# Designing a minibinder against a DUF2267 domain-containing protein

The target is a DUF2267 domain-containing protein from Sphingomonadales, and the sequence used here may be just one domain of it.

Target sequence: MSALGLRQFDKAVQDANIWLDDLMRALDWDDKARAFRLLRSTLHALRDRLPVAEAVDLSAQLPTLIRGVYFEGWTPRATPTNEKTAEDFADKIDGAFPEGLNIDPITLVEGALEVIASHVSEGEIDNVKGCLPPDIRSLWPRTMA

The starting binder is a three-helix miniprotein of 63 residues.

Starting sequence: MNLLAYFRRILIRLQQADPDPKKTRKRYRRLHRKLKAAADGPNAEEVQRQALRDFLEEVRAEQ

Folding the sequences together gives this model.
Amino acid sequence: MSALGLRQFDKAVQDANIWLDDLMRALDWDDKARAFRLLRSTLHALRDRLPVAEAVDLSAQLPTLIRGVYFEGWTPRATPTNEKTAEDFADKIDGAFPEGLNIDPITLVEGALEVIASHVSEGEIDNVKGCLPPDIRSLWPRTMA
Amino acid sequence: MNLLAYFRRILIRLQQADPDPKKTRKRYRRLHRKLKAAADGPNAEEVQRQALRDFLEEVRAEQ
């Protein structure tokens, strides 16, 4: 990647690409734009479901460009939403795929949450999981004993 | 837990090849739930592989 005139910009792009590459690898996808739509929609569903204070705390651990994407279109006054099941939570990503999804959103969201969890501190992930109903919490990778 | 990521990729591949994913979404969710539950029990890999084999037999018999 060429220099963008400021080291901070180069790093922001590099970090975003690292996340997208990890997601493409986790799903065995070769379409970066599709991976981006999945990551963005998963982050938006998560942001909307968390109490506002926790959604903000999570944002502090996102790289700059991903954090910007995370905040797009947010209506904090409508946060948190009230999904109780893994199905209702994960199905929120359907709207990000106008051509339609032929894959169960739960499967895709689990892959995306695995990538998110691999880049965010264990303590912050534990805080996030503590704010979620058990069925939604189950979408996250397990902390192995 | 190294196996759940492996089975997730298999589920994705199967669903991408399915000609009627809306009709079968409920079936794939049921399989996915079985694979996750088996991960918590004894003989996880063998139980997970058997659940996948049983699923594929069911799909073949219906098609």

The site spans two target helices and nearby loops. It has a nonpolar patch formed by L27, I103, T107 and L108, flanked by acidic residues including E87, D104, E110 and E114. Binder helix 1 lies over the patch, helix 2 runs alongside it toward target R142, and helix 3 stays clear of the target.

Every structure and every effect on binding described here comes from computation, with no experiment behind it. Each variant is made from the best design so far and compared with it.

## Helix 2 and the acidic face

The first variant changes A to L at position 39, near the end of binder helix 2, where alanine only grazes target R142. Computed binding goes down, and the alanine stays. Leucine has the same marginal contact with R142, so its extra bulk finds no new partner, though the contacts do not explain why it does worse.

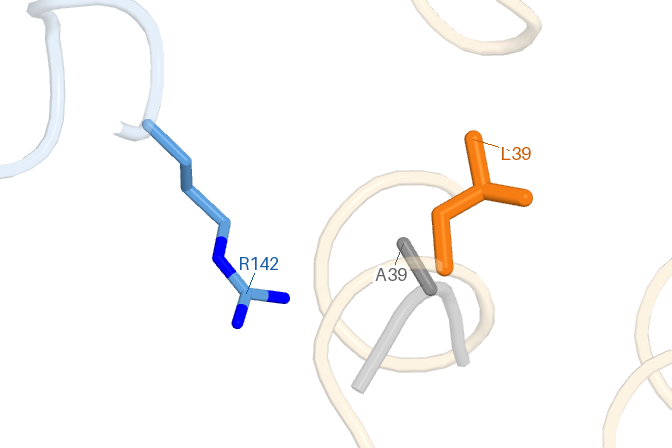
A to L at position 39 beside target R142, with the old side chain in gray, the new one in orange and target residues in blue. Dashes in these pictures mark polar contacts in a single prediction; the text follows the consensus of the predictions, so the two can differ.

The next variant combines P to D at position 21, R to M at position 25, R to H at position 29 and A to R at position 39. Binder P21 rests on target N102, and A39 grazes R142. Binder R25 forms salt bridges with target D91 and D94, R29 does so with D91 and D104, and both lie against the stretch from D104 to I106.

This variant is far less likely to bind, by the model, and is dropped. It cannot be placed on the target with any confidence. Removing two arginines from an acidic surface is a plausible cause, but the changes cannot be judged separately.

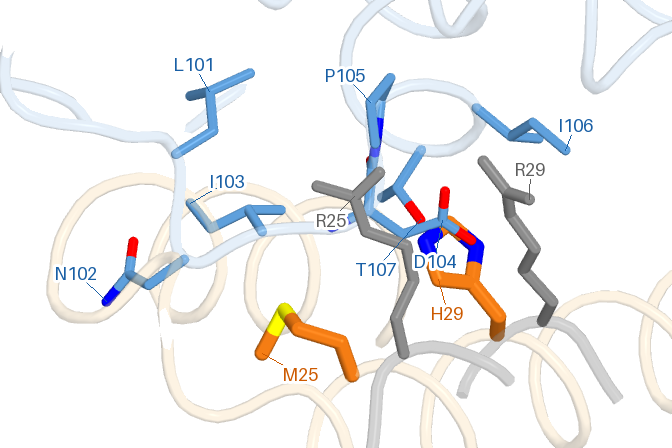
R to M at position 25 and R to H at position 29, laid onto the earlier design's pose, beside target L101 through T107.

Another variant brings together H to R at position 32, E to A at position 45, R to E at position 49 and E to A at position 62. Binder H32 sits against target I106, T107 and E110 and hydrogen-bonds to E110. The other positions are on helix 3 and have no lasting contact with the target.

The combination comes out far behind in the prediction and is set aside. R32 forms a salt bridge with E110 and hydrogen-bonds to S138, but it leaves T107. Binder R8 meanwhile loses T107 and its own bridge to E110, and I12 loses L108. The longer side chain may compete with R8 and shift helix 1, although the helix 3 changes could also contribute.

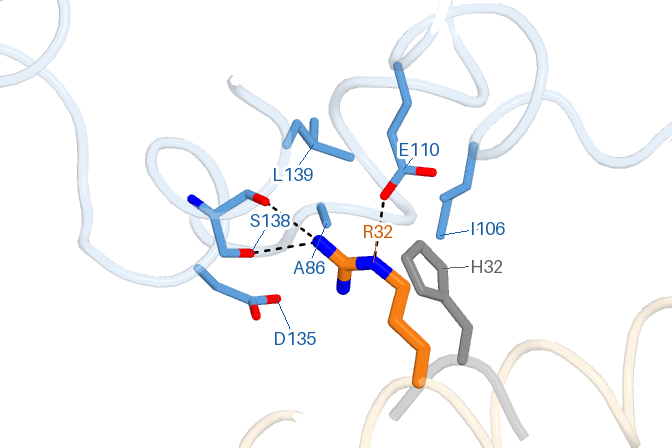
H to R at position 32, with the old binder laid onto the new pose, near target I106, E110 and S138.

## The rims of the site and helix 3

At the end of binder helix 1, the change is Q to E at position 16. The glutamine hydrogen-bonds to target W29, touches I103 and makes a backbone hydrogen bond with N102. The change is computed to be favorable, and E16 becomes part of the best design so far.

Glutamate keeps the W29 and I103 contacts and adds a salt bridge with target R34. A negative charge beside this basic residue probably outweighs the losses, which include the N102 bond and binder R25's bridges to D91 and D94.

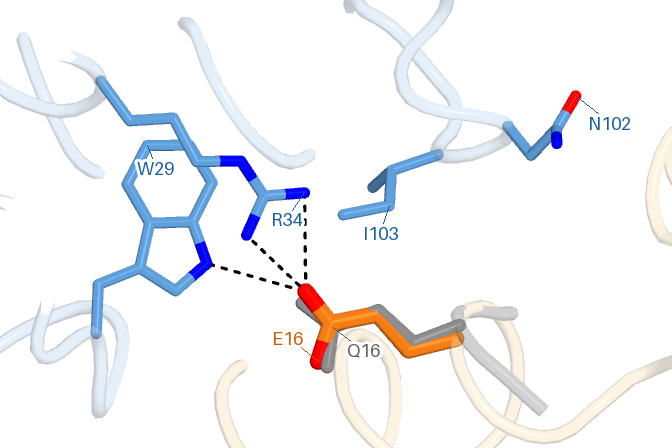
Q to E at position 16, with target W29, R34, N102 and I103.

On the opposite rim comes K to H at position 36. The lysine lies along target E110, forms a salt bridge with it and hydrogen-bonds to the backbone of S138. By the model, this variant is less likely to bind, so lysine is retained. Histidine hydrogen-bonds to E110 and makes a backbone bond with R142, but the salt bridge and the S138 bond are gone. A shorter, mostly neutral side chain seems a poor substitute for a long, charged one here.

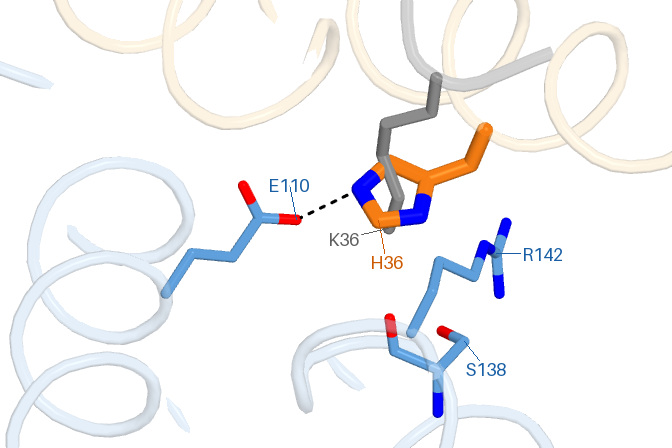
K to H at position 36, with target E110, S138 and R142.

The following change is Q to M at position 48, a helix 3 residue with no persistent target contact. Computed binding goes up, and M48 is carried forward. Methionine does not engage the target either, so the interface contacts offer no explanation. It might help the binder's own helices settle together.

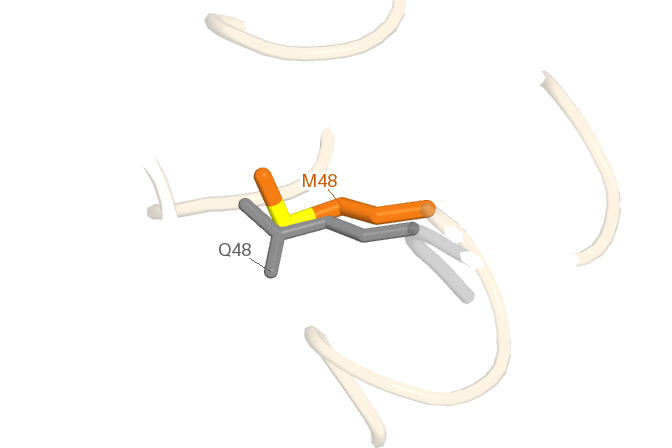
Q to M at position 48, with no target residue close enough to be drawn.

## Charge pairs and the start of helix 2

Back on helix 1, a variant changes R to N at position 8. The arginine stretches across target T107, E110 and G111 and forms salt bridges with E110 and E114. Computed binding falls sharply, and R8 stays. Asparagine still touches T107 and hydrogen-bonds to E110, but loses the salt bridges and G111. Binder R29 also loses its bridge to E87, and H32 leaves T107. Arginine probably suits this spot because its long stem covers the helix surface while its charged tip reaches the glutamates.

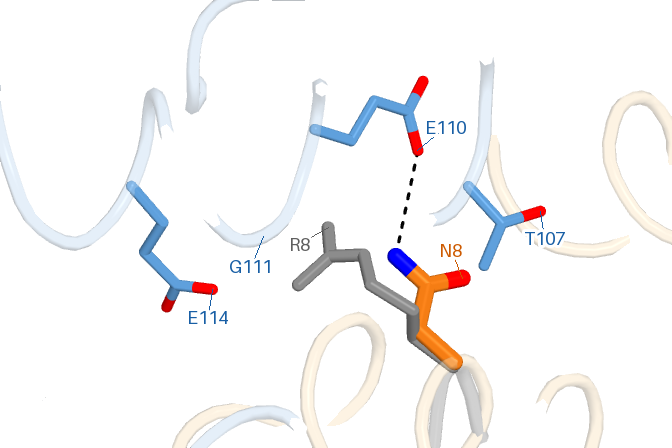
R to N at position 8, with target T107, E110, G111 and E114.

Next is D to E at position 40, where the binder's aspartate rests against target R142 and forms a salt bridge with it. The prediction is essentially unchanged, and D40 remains. Glutamate makes the same contacts, which suggests that the flexible arginine can meet an acid of either length.

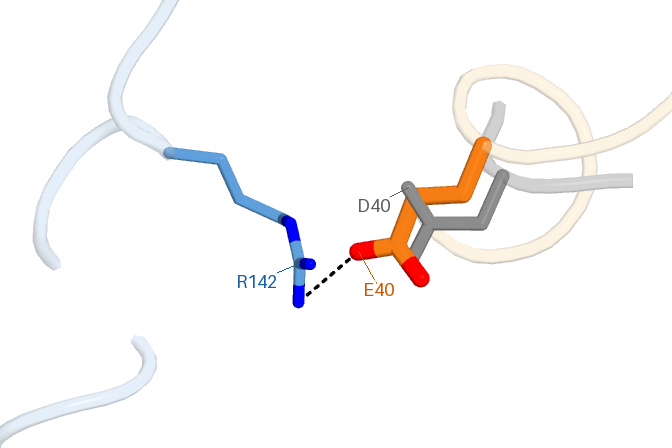
D to E at position 40, with target R142.

A broader variant combines P to G at position 21, T to N at position 24, V to I at position 59 and E to A at position 62. Of these binder residues, only P21 has a steady target contact, against N102. The set comes out ahead in the prediction, and all four changes join the best design so far.

G21 only brushes N102, and the other new residues stay off the target, but binder Q15 and D18 gain backbone hydrogen bonds with N102. Removing the proline ring may let the turn between helices 1 and 2 settle against this target loop. No single change can be credited, however.

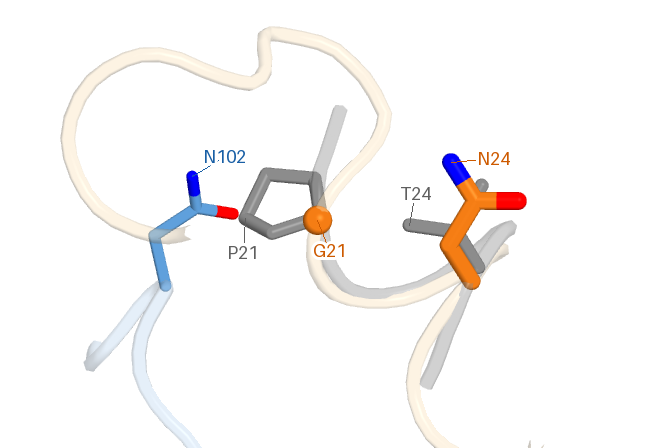
P to G at position 21 and T to N at position 24, with target N102.

## Helix 1 and the surface around target T107 and E110

Just before that turn, the change is Q to H at position 15. The glutamine touches target I103, hydrogen-bonds to the backbone of D104 and has the backbone bond with N102. The swap is computed to be unfavorable and is not kept. Histidine preserves these interactions and makes further contact with N102 and D104, so the contacts do not account for the result. Touching more of the target does not guarantee a better prediction.

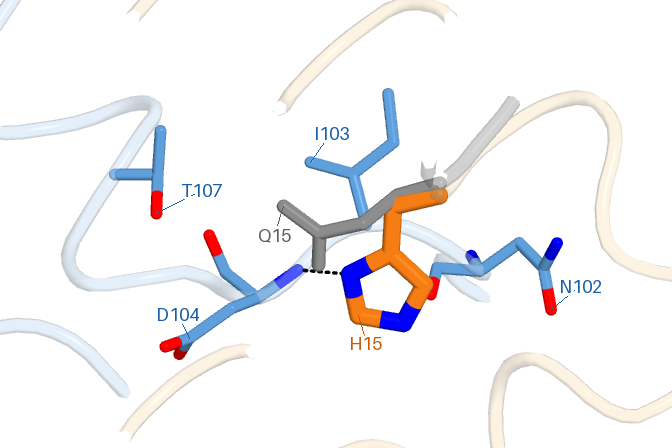
Q to H at position 15, with target N102, I103, D104 and T107.

Near the start of the helix, a variant changes A to N at position 5, where alanine just skims target E114. It comes out behind in the prediction, leaving A5 in place. Asparagine does gain a hydrogen bond to E114. An exposed bond like this may be worth too little to offset asparagine's weaker preference for a helix.

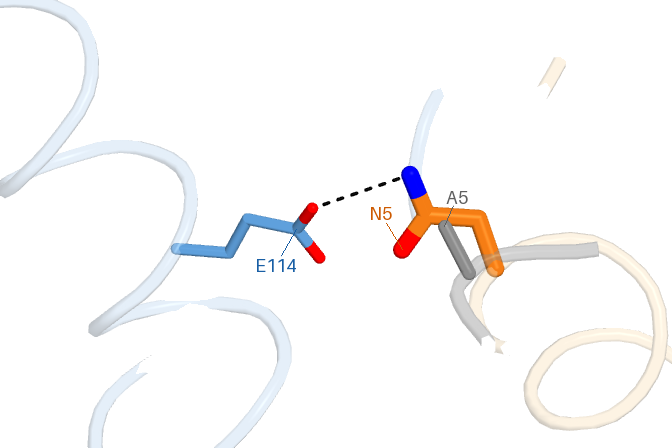
A to N at position 5, with target E114.

One turn along is R to N at position 9. In the best design so far, this arginine lies against target A26 and D28 and forms a salt bridge with D28. The model makes the variant much less likely to bind, and the arginine is kept. Asparagine hydrogen-bonds to the backbone of A26 and touches L27, but loses D28. Neighboring binder R8 also comes away from E110 and G111, so R9 may help seat the helix as well as supply a charge pair.

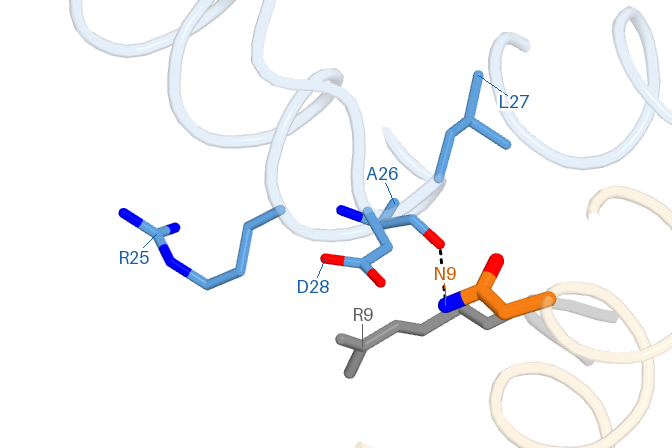
R to N at position 9, with target R25, A26, L27 and D28.

The next change is L to E at position 11, where the binder's leucine makes only glancing contact with target T107. It is computed to be strongly unfavorable and is discarded. The model finds no reliable placement for this binder. Leucine may support the packing of the binder's helices beside the interface, where a partly buried charge would be costly, especially near an acidic target surface.

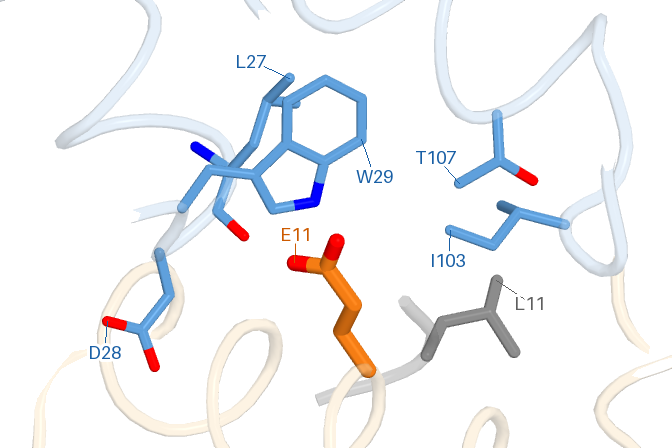
L to E at position 11, laid onto the earlier design's pose, with target L27, D28, W29, I103 and T107.

On neighboring helix 2, a variant changes K to Y at position 36, replacing the lysine that pairs with target E110 and bonds to the S138 backbone. Computed binding drops steeply, so K36 again stays. Tyrosine rests against E110 and R142 but makes neither the salt bridge nor the hydrogen bond. Together with the histidine result, this suggests that ring contacts cannot replace a positive charge with enough reach.

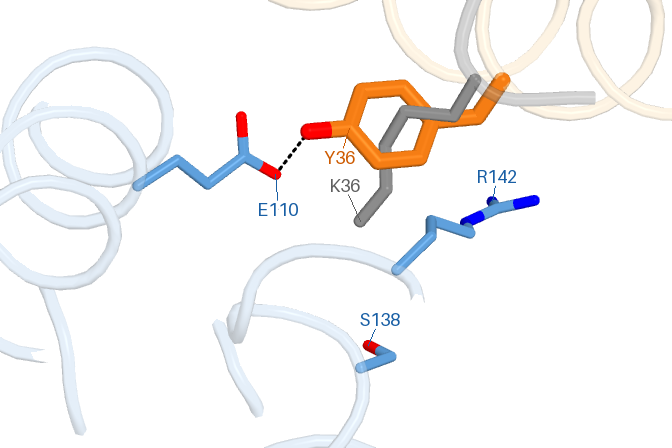
K to Y at position 36, with target E110, S138 and R142.

Returning to helix 1, the change is L to V at position 11, again at the leucine that skims target T107. This variant is less likely to bind, by the model, and is not adopted. Valine has no steady contact with the target. It is still nonpolar, but it is shorter and less suited to a helix, and it may leave leucine's space underfilled.

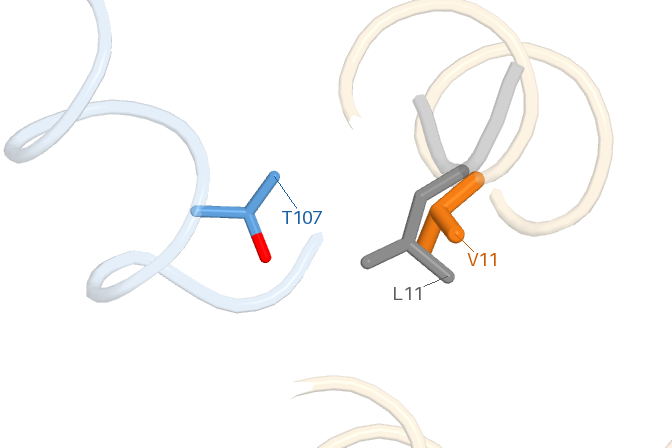
L to V at position 11, with target T107.

A larger side chain is tried with L to F at position 11, beside the same target T107. The variant falls far behind in the prediction, and leucine is retained. Phenylalanine sits more firmly against T107, but binder N2 loses a hydrogen bond to E114, R8 loses its bridge to E110, and K36 no longer lies along E110. The ring may wedge its neighbors out of place. Taken together, the substitutions here suggest a need for a nonpolar side chain of leucine's size and shape.

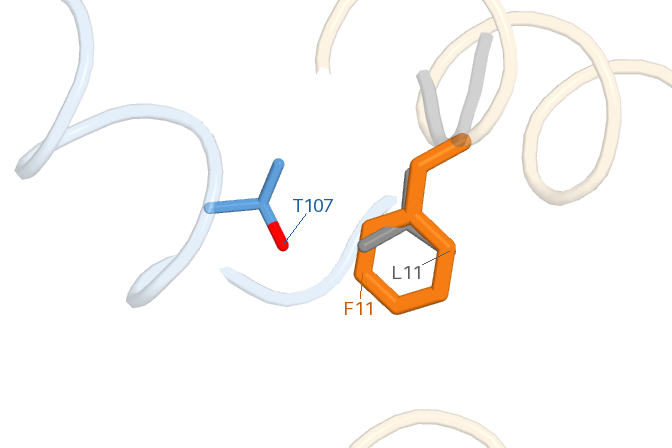
L to F at position 11, with target T107.

At the end of the helix, a variant changes E to D at position 16. The glutamate now touches target I103 and forms a salt bridge with R34. Computed binding holds about level, and E16 is kept. Aspartate preserves both interactions, and binder G21 gains a backbone hydrogen bond with N102. The negative charge appears to matter more here than the length of the side chain.

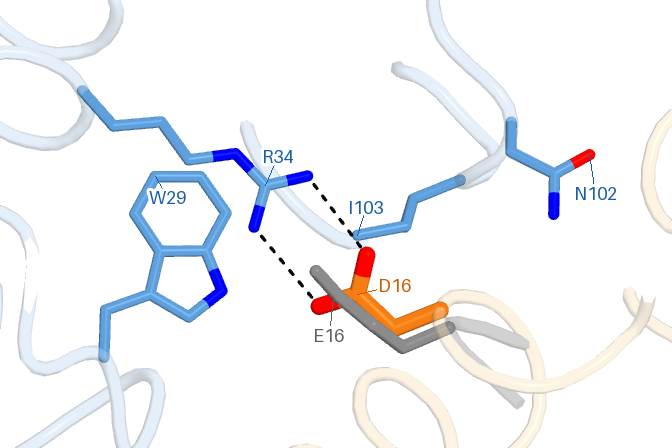
E to D at position 16, with target W29, R34, N102 and I103.

## What this target wants from a binder

The best design overall carries Q to E at position 16, P to G at position 21, T to N at position 24, Q to M at position 48, V to I at position 59 and E to A at position 62. It comes out far ahead of the start in the prediction, and its interface is modeled with confidence.

Final sequence: MNLLAYFRRILIRLQEADPDGKKNRKRYRRLHRKLKAAADGPNAEEVMRQALRDFLEEIRAAQ

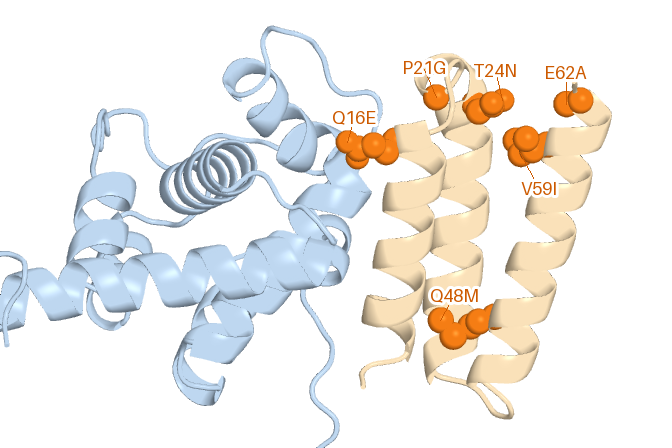
The whole final complex, with the target in pale blue, the binder in pale orange and the side chains that differ from the start as orange spheres.

The predictions favor a nonpolar center ringed by matched charges. Binder I12, never varied, covers target L27, I103, T107 and L108. Beside it, position 11 does best as leucine despite its slight contact. Long, positive side chains are favored at binder R8 for target E110 and E114, at R9 for D28, and at K36 for E110 and the S138 backbone. Binder R13 also pairs with D28, R29 pairs with E87 and D104, and H32 meets T107 and E110, though none of these is tested alone.

At the rims, either acid serves at binder position 16, facing target R34, and at position 40, facing R142. Along the target's N102 to D104 loop, the predictions prefer glutamine to histidine at position 15, and the best design adds backbone hydrogen bonds from Q15 and D18. Methionine is favored at position 48, away from the interface.

The predictions argue against trading the basic residues at positions 8, 9 and 36 for short or aromatic ones, putting a charged, smaller or bulkier residue at position 11, and replacing the alanines at positions 5 and 39 with the larger residues tried. A new local contact often accompanies a worse prediction, so check what each change does to the salt bridges around it, especially those to target E110.